The binder covered a mixed surface on a phosphoribosyltransferase from Actinomycetes. Strands and loops presented valines, prolines and a phenylalanine, while a neighbouring helix carried leucines among charged side chains. The binder was a 79-residue minibinder with three helices.

Target sequence: MGEANEEREHLTWDGFGEASRSLSRDILAAGFVPEVVVAIARGGLLPAGAIAYGLGIKNCGAINVEFYTGIGTVLDAPEVLPPALDLSYLEGRKVLLVDDVADSGRTLDLAVKLLVDRGAEVRSVTIYTKPTTIIEPDFSWKRTDRWINFPWSWKGSVLEEDGGLPASA

Starting binder sequence: QSFFTKEYLLDLFDEAIESLEQNEVPSLSEEERKALLAAARETYAEVEAMDDDKDDEEDIEKLRERALALLIYYEQAKR

In silico complex, binder last:
Amino acid sequence: MGEANEEREHLTWDGFGEASRSLSRDILAAGFVPEVVVAIARGGLLPAGAIAYGLGIKNCGAINVEFYTGIGTVLDAPEVLPPALDLSYLEGRKVLLVDDVADSGRTLDLAVKLLVDRGAEVRSVTIYTKPTTIIEPDFSWKRTDRWINFPWSWKGSVLEEDGGLPASA
Amino acid sequence: QSFFTKEYLLDLFDEAIESLEQNEVPSLSEEERKALLAAARETYAEVEAMDDDKDDEEDIEKLRERALALLIYYEQAKR
């Protein structure tokens, strides 16, 4: 449950485009030339794509961790599915790690440490950073303490169009 | 040297288990919460039993990977 801030930070699709270009310029200006852009799925997927284009980087991947409960299947117990990306590929490479927001910072902290343990040189980027974060991204577009409506998620799933209120980050 | 020592992992799992026991992750259904809690308790026990001197290095790395994946899933569910 996020903070009960009555005003929301609203990011438009156009604002997302401008934020992504601005972050790409910041990364380049810092002299960091990533060899791979890695998203923390799902929230990082859209920013990772936009920044990869902004930097001209074609080599992309994602950390996508799923927990499958086994319900409705023949499985005996729940399973954590492996990440979509083979982490050994990242050894010795410059990696730009992308998420949408550093809220608590705990997911970002674990992901950074995981990649560094595998021998990657990691820099992280988010669109937003909240004051509650335990780790500062190397690059971030804007600081806010508000609940964030992202353009790709604030309207919710199309499966819920008949009355659900959208969930948002 | 790895950031993911036995003690570090056990501390993270203690927090996750307590949070799941207190129903502090509203994004999870009751069924998902119970399944994740059971997995976390099982993984905690495996990490606690881990012995660098006796266990095969490949088995230790596989356990660490499973533990981290579970913790990342948990942290994302809390967002």
């Amino acid at each position: 449950m996020g903070e009960a801030n009555e005003e929301r930070e609203h990011l438009t699709w156009d604002g997302f485009g401008e934020a992504s270009r601005s972050l790409s310029r910041d990364i380049l200006a810092a002299g960091f030339v990533p060899e791979v852009v890695v998203a923390i799925a799902r929230g990082g997927l859209l920013p990772a794509g936009a920044i990869a284009y902004g930097l001209g980087i074609k080599n992309c991947g994602a950390i996508n961790v799923e927990f499958y409960t086994g319900i409705g299947t023949v499985l005996d117990a729940p399973e954590v599915l492996p990440p979509a990306l083979d982490l050994s590929y990242l050894e010795g490479r410059k990696v730009l790690l992308v998420d949408d927001v550093a809220d608590s910072g705990r997911t970002l902290d674990l992901a950074v440490k995981l990649l560094v343990d595998r021998g990657a040189e990691v820099r992280s980027v988010t669109i937003y950073t909240k004051p509650t974060t335990i780790i500062e991204p190397d690059f971030s577009w804007k600081r806010t303490d508000r609940w964030i409506n992202f353009p790709w998620s604030w309207k919710g799933s199309v499966l819920e169009e008949d009355g659900g209120l959208p969930a948002s980050a | 040297q790895s950031f993911f020592t036995k003690e570090y992992l056990l501390d993270l799992f203690d927090e996750a288990i307590e949070s799941l026991e207190q129903n502090e992750v509203p994004s999870l259904s009751e069924e998902e919460r119970k399944a994740l809690l059971a997995a976390a308790r099982e993984t905690y026990a495996e990490v606690e039993a881990m012995d660098d001197d006796k266990d095969d290095e490949e088995d230790i790395e596989k356990l660490r990977e499973r533990a981290l994946a579970l913790l990342i899933y948990y942290e994302q569910a809390k967002r």

All structures and effects on binding described here were computed, and none was measured. Each round applied one binder edit to the best design so far.

## Round 1: p.Ser2Asn

With p.Ser2Asn, predicted affinity decreased, and the edit was dropped. Ser2, in the binder's N-terminal loop, had hydrogen-bonded to target Asp117, which asparagine only grazed. The backbone of binder Phe3 also lost its hydrogen bond to that aspartate, suggesting that the longer side chain unsettled the loop.

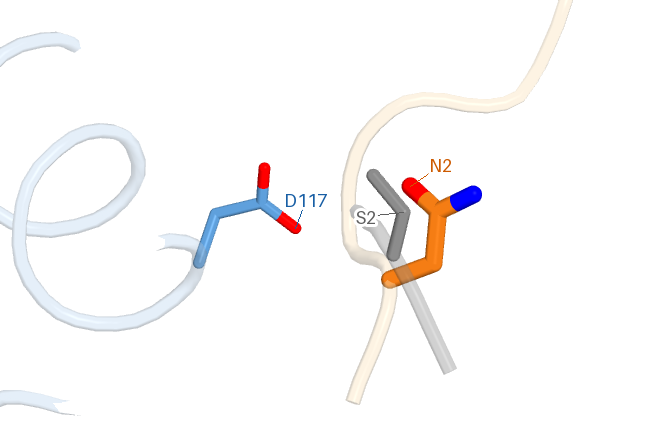
The p.Ser2Asn edit beside target Asp117, with the old side chain gray, the new one orange and the target blue. In every panel, a dashed line is a polar contact in that particular model; only those that persist from model to model count as bonds in the text.

## Round 2: p.Phe4Met

The edit p.Phe4Met made the design far less likely to bind, by the model, and was discarded. In the same loop, Phe4 had rested against target Lys113, Leu114 and Asp117. The variant could not be placed reliably, so its contacts were unknown. Flexible methionine may have been a poor substitute for a flat, rigid ring.

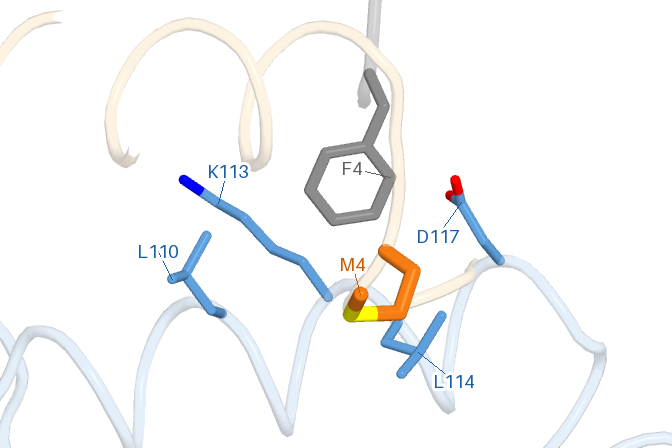
The p.Phe4Met variant laid onto the earlier pose, with target Leu110, Lys113, Leu114 and Asp117.

## Round 3: p.Glu31Val

Predicted affinity was essentially unchanged by p.Glu31Val, so glutamate stayed. Glu31, in the binder's second helix, had only brushed target Ile71, and valine made no lasting contact. There was apparently little to lose here.

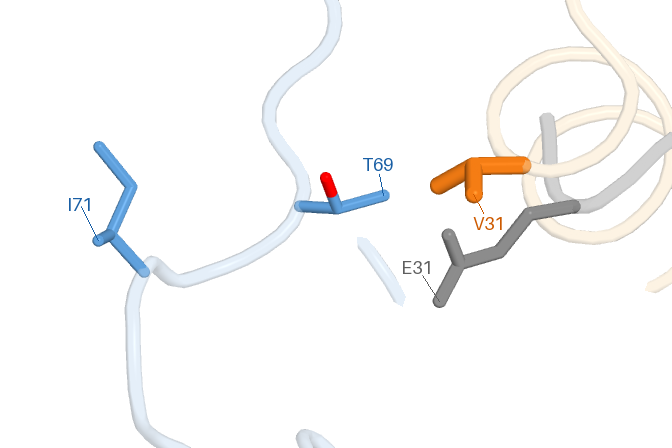
The p.Glu31Val edit near target Thr69 and Ile71.

## Round 4: p.Glu15Gln

After p.Glu15Gln, the design was about as likely to bind, by the model, and the edit was not kept. Glu15, in the binder's first helix, had formed a salt bridge with target Arg106. Neutral glutamine scarcely reached the arginine, which suggested that the charge pair contributed little.

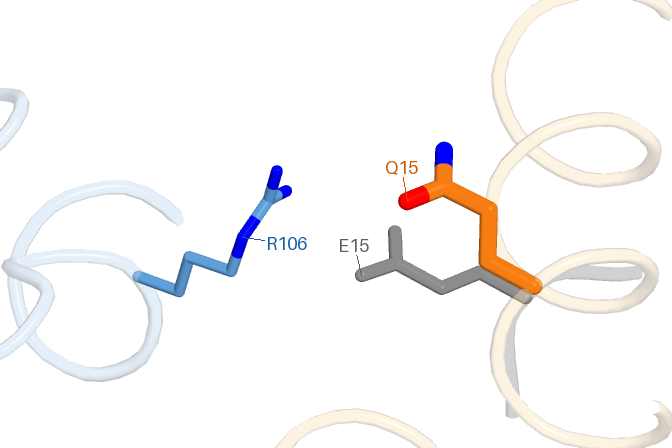
The p.Glu15Gln edit beside target Arg106.

## Round 5: p.Glu65Arg

Predicted affinity decreased sharply with p.Glu65Arg, which was set aside. Glu65, in the binder's third helix, had made a salt bridge with target Arg118. Reversing the charge probably turned attraction into repulsion, although the variant gave no dependable structure in which to check this.

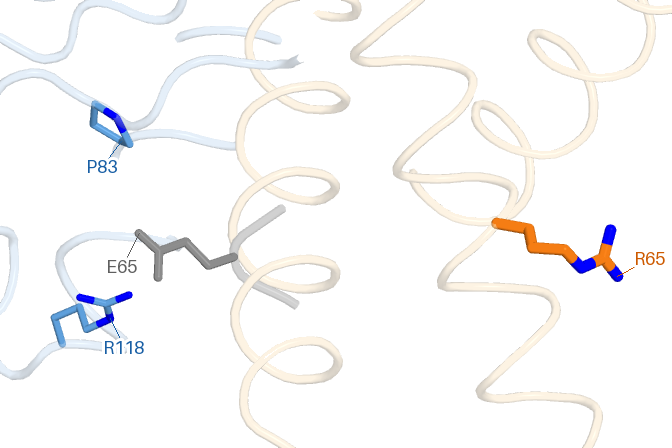
The p.Glu65Arg variant laid onto the earlier pose, with target Pro83 and Arg118.

## Round 6: p.Glu15Ser

The edit p.Glu15Ser left predicted affinity about level and was not adopted. Short serine made no persistent contact, and target Arg106 lost its salt bridges to both Glu15 and Glu75 of the binder. Such pairs can be worth little when water solvates the separated charges well.

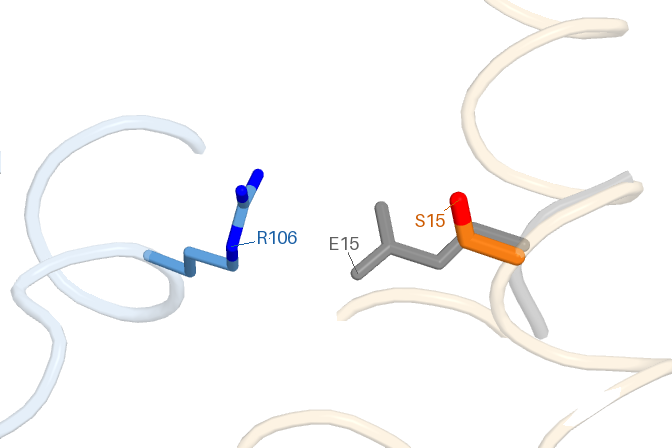
The p.Glu15Ser edit with target Arg106.

## Round 7: p.Glu65Asp

With p.Glu65Asp, predicted affinity increased, and the edit was carried forward. Aspartate preserved the salt bridge to target Arg118 with a side chain one methylene shorter. The contacts did not explain the gain, though a shorter acid may give up less freedom on pairing.

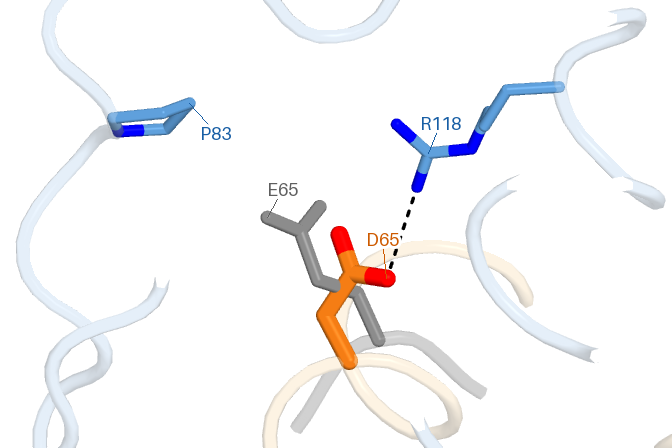
The p.Glu65Asp edit near target Pro83 and Arg118.

## Round 8: p.Phe4Tyr

By the model, p.Phe4Tyr made binding far less likely, so phenylalanine remained. Tyrosine still lay against target Lys113 but no longer against Leu114 or Asp117. Hydrogen bonds from binder Phe3 to target Asp117 and from binder Tyr8 to target Lys113 also disappeared. The added hydroxyl may have forced a shift that a new contact between binder Leu71 and target Leu110 could not offset.

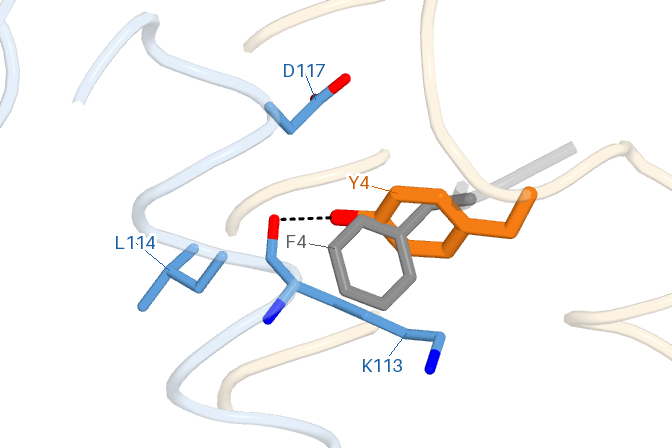
The p.Phe4Tyr edit with target Lys113, Leu114 and Asp117, the old binder laid onto the new pose.

## Round 9: p.Ala69Tyr

The edit p.Ala69Tyr made binding more likely, by the model, and joined Asp65 in the best design so far. Alanine, in the binder's third helix, had touched target Val80. Tyrosine instead reached target Val65, Pro82 and Pro83. Aromatic rings sit well against prolines, and covering this nonpolar patch plausibly supplied the gain.

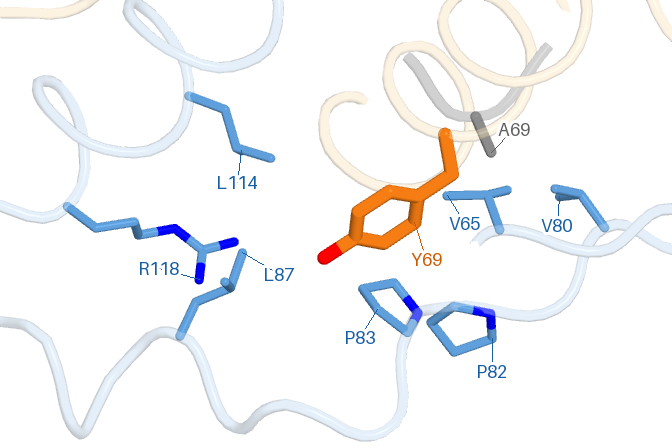
The p.Ala69Tyr edit among target Val65, Val80, Pro82, Pro83, Leu87, Leu114 and Arg118.

## Round 10: p.Leu68Val

Predicted affinity increased with p.Leu68Val, which was also retained. Leucine, next to binder Tyr69, had only skimmed target Leu110 and Leu114, whereas valine settled against Leu114. Binder Tyr69 now reached that leucine too, and binder Phe4 exchanged contact with target Asp117 for Leu110. The smaller side chain seemed to let its neighbours fit more closely.

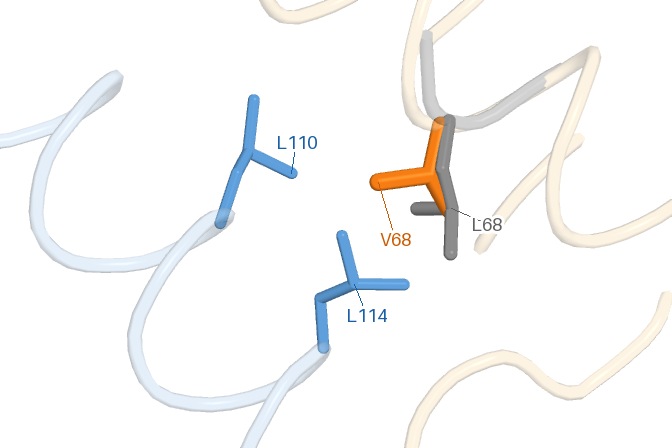
The p.Leu68Val edit beside target Leu110 and Leu114.

## Round 11: p.Glu32Thr

The edit p.Glu32Thr made no clear difference to predicted affinity and was left out. From the binder's second helix, glutamate had grazed target Thr69 and Ile71, while threonine grazed target Phe67. Both were marginal contacts, and a new hydrogen bond from binder Tyr8 to target Asp109 brought no evident benefit.

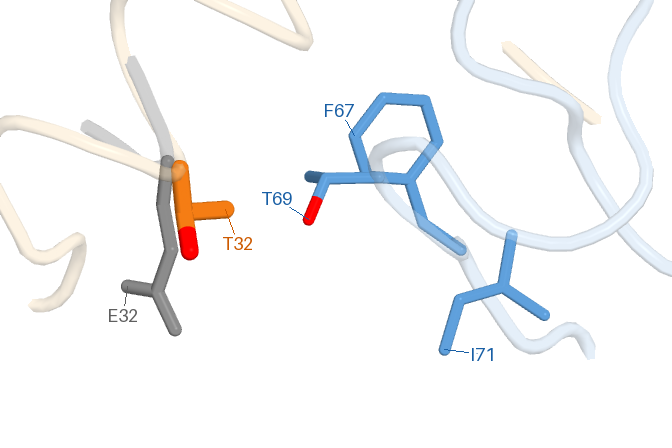
The p.Glu32Thr edit near target Phe67, Thr69 and Ile71.

## Round 12: p.Glu15Trp

With p.Glu15Trp, binding was about as likely as before, by the model, and glutamate stayed. The large indole found no stable partner, and the salt bridges from binder Glu15 and Glu75 to target Arg106 were again lost. The position appeared to tolerate bulk without using it.

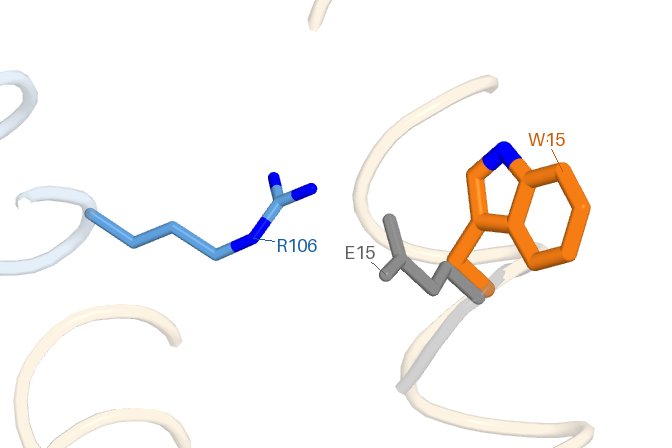
The p.Glu15Trp edit with target Arg106.

## Round 13: p.Gln76Lys

Predicted affinity decreased after p.Gln76Lys, and the edit was rejected. Gln76, late in the binder's third helix, had hydrogen-bonded to the backbone of target Ala41 and leaned on target Thr107. Lysine kept the hydrogen bond but lost the threonine contact, which binder Glu75 picked up. A neutral amide probably suited this site better than a longer, charged side chain.

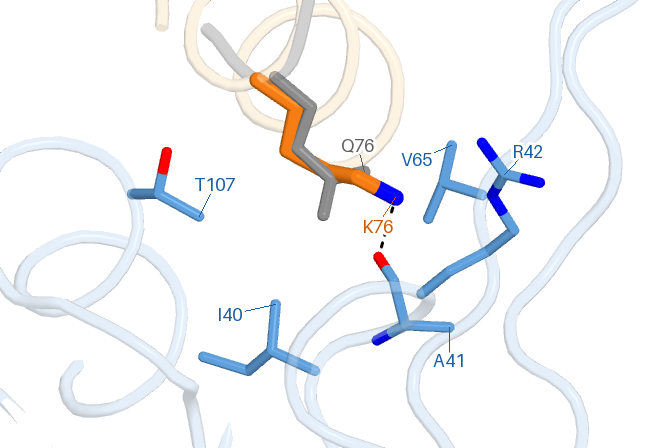
The p.Gln76Lys edit among target Ile40, Ala41, Arg42, Val65 and Thr107.

## Round 14: p.Glu61Gln

Predicted affinity held roughly steady with p.Glu61Gln, which was not carried forward. Glu61, in the binder's third helix, had lain against target Arg118 and formed a salt bridge with it, while glutamine made only glancing contact. Binder Asp65 may have been a sufficient partner for that arginine.

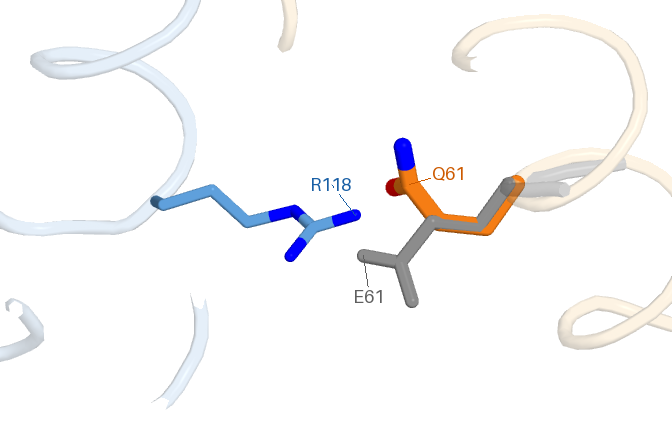
The p.Glu61Gln edit beside target Arg118.

## Round 15: p.Gln22Asn

By the model, p.Gln22Asn left the likelihood of binding much the same, and glutamine remained. Neither amide made sustained contact with the target from this position in the binder's first helix, consistent with the lack of effect.

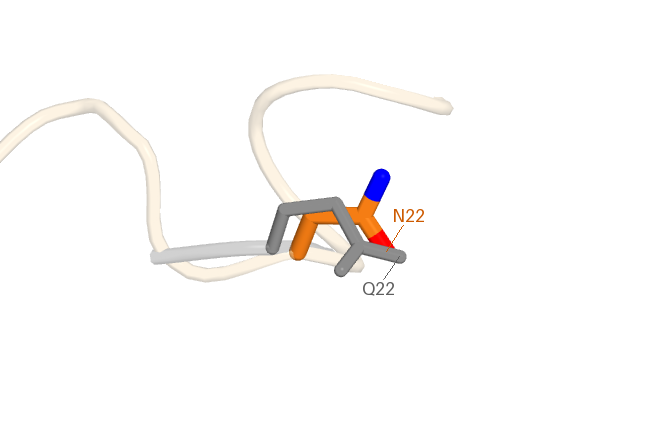
The p.Gln22Asn edit, with no target residue close enough to be drawn.

## Round 16: p.Phe4Asp

The edit p.Phe4Asp brought a large decrease in predicted affinity and was discarded. Aspartate kept none of the ring's contacts with target Leu110, Lys113 and Leu114, and binder Ser2 and Phe3 lost their hydrogen bonds to target Asp117. A small, charged group was presumably unable to hold the loop on this largely nonpolar patch, and new contacts from binder Tyr8 and Leu12 did not compensate.

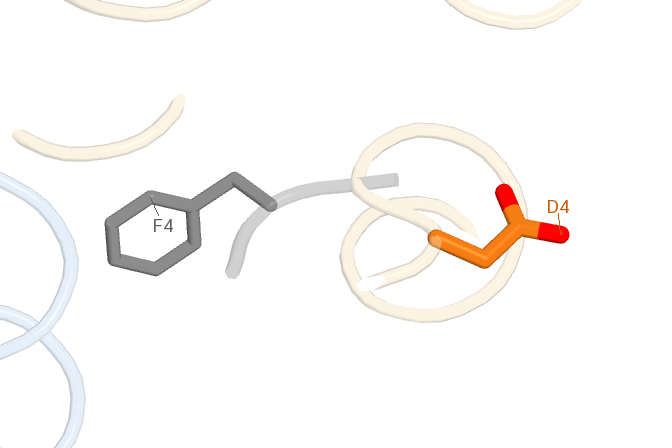
The p.Phe4Asp edit, the old binder laid onto the new pose, with no target residue near enough to be drawn.

## Round 17: p.Glu15Tyr

Predicted affinity hardly moved with p.Glu15Tyr, so the edit was not taken up. Like serine and tryptophan, tyrosine made no lasting contact, and target Arg106 lost its pairing with binder Glu15 and Glu75. Those salt bridges again looked dispensable.

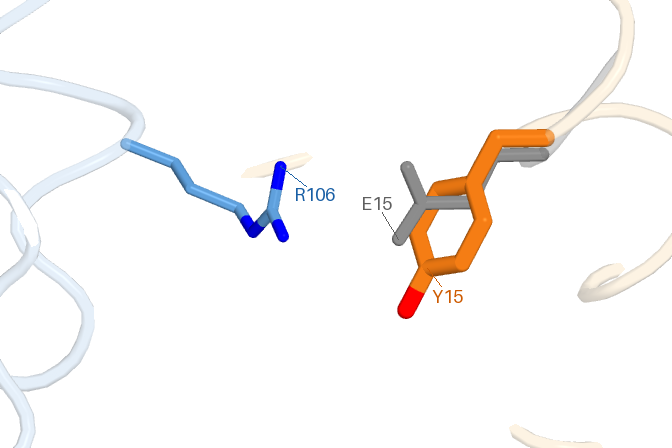
The p.Glu15Tyr edit with target Arg106.

## Round 18: p.Tyr69Leu

With p.Tyr69Leu, the design was less likely to bind, by the model, and tyrosine was kept. Leucine touched target Val65 and Val80 but gave up Pro82, Pro83 and Leu114. Like alanine, it was nonpolar yet missed the prolines, suggesting that the ring's reach and shape mattered.

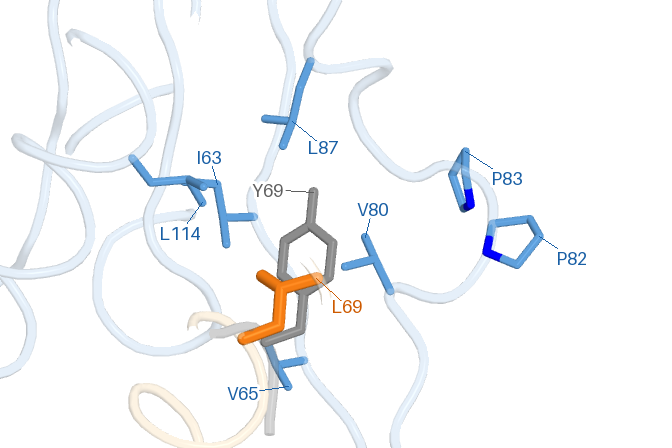
The p.Tyr69Leu edit among target Ile63, Val65, Val80, Pro82, Pro83, Leu87 and Leu114.

## The final design and the target's preferences

The best design overall combined p.Glu65Asp, p.Leu68Val and p.Ala69Tyr, all in the third helix. By the model, it was far more likely to bind than the start, and its interface was predicted with confidence.

Final binder sequence: QSFFTKEYLLDLFDEAIESLEQNEVPSLSEEERKALLAAARETYAEVEAMDDDKDDEEDIEKLRDRAVYLLIYYEQAKR

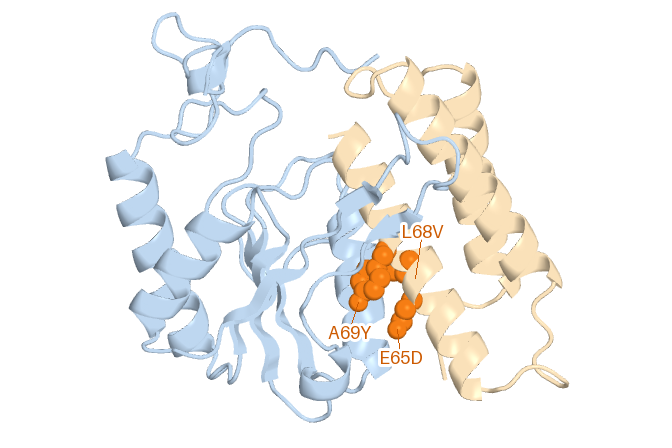
The whole final complex, with the target pale blue, the binder pale orange and the side chains that differ from the start as orange spheres.

The predictions favored two aromatic anchors on the binder: phenylalanine at position 4, against target Leu110, Lys113 and Leu114, and tyrosine at 69, across target Val65, Pro82, Pro83 and Leu114. Around them, they preferred a compact valine at 68, a short acid at 65 facing target Arg118, serine at 2 beside target Asp117, and glutamine at 76 against target Ala41 and Thr107. Binder Ala35, Leu36, Ala39, Leu70 and Tyr73 covered target Phe67, and binder Arg79 paired with target Asp99 and Asp100, but these positions went untested.

The edits tried at binder positions 15, 22, 31, 32 and 61 mattered little, even where they removed salt bridges. The predictions weighed most heavily against arginine at 65 and against methionine, aspartate or even tyrosine at 4. They also disfavored asparagine at 2, lysine at 76 and a smaller aliphatic side chain in place of the ring at 69.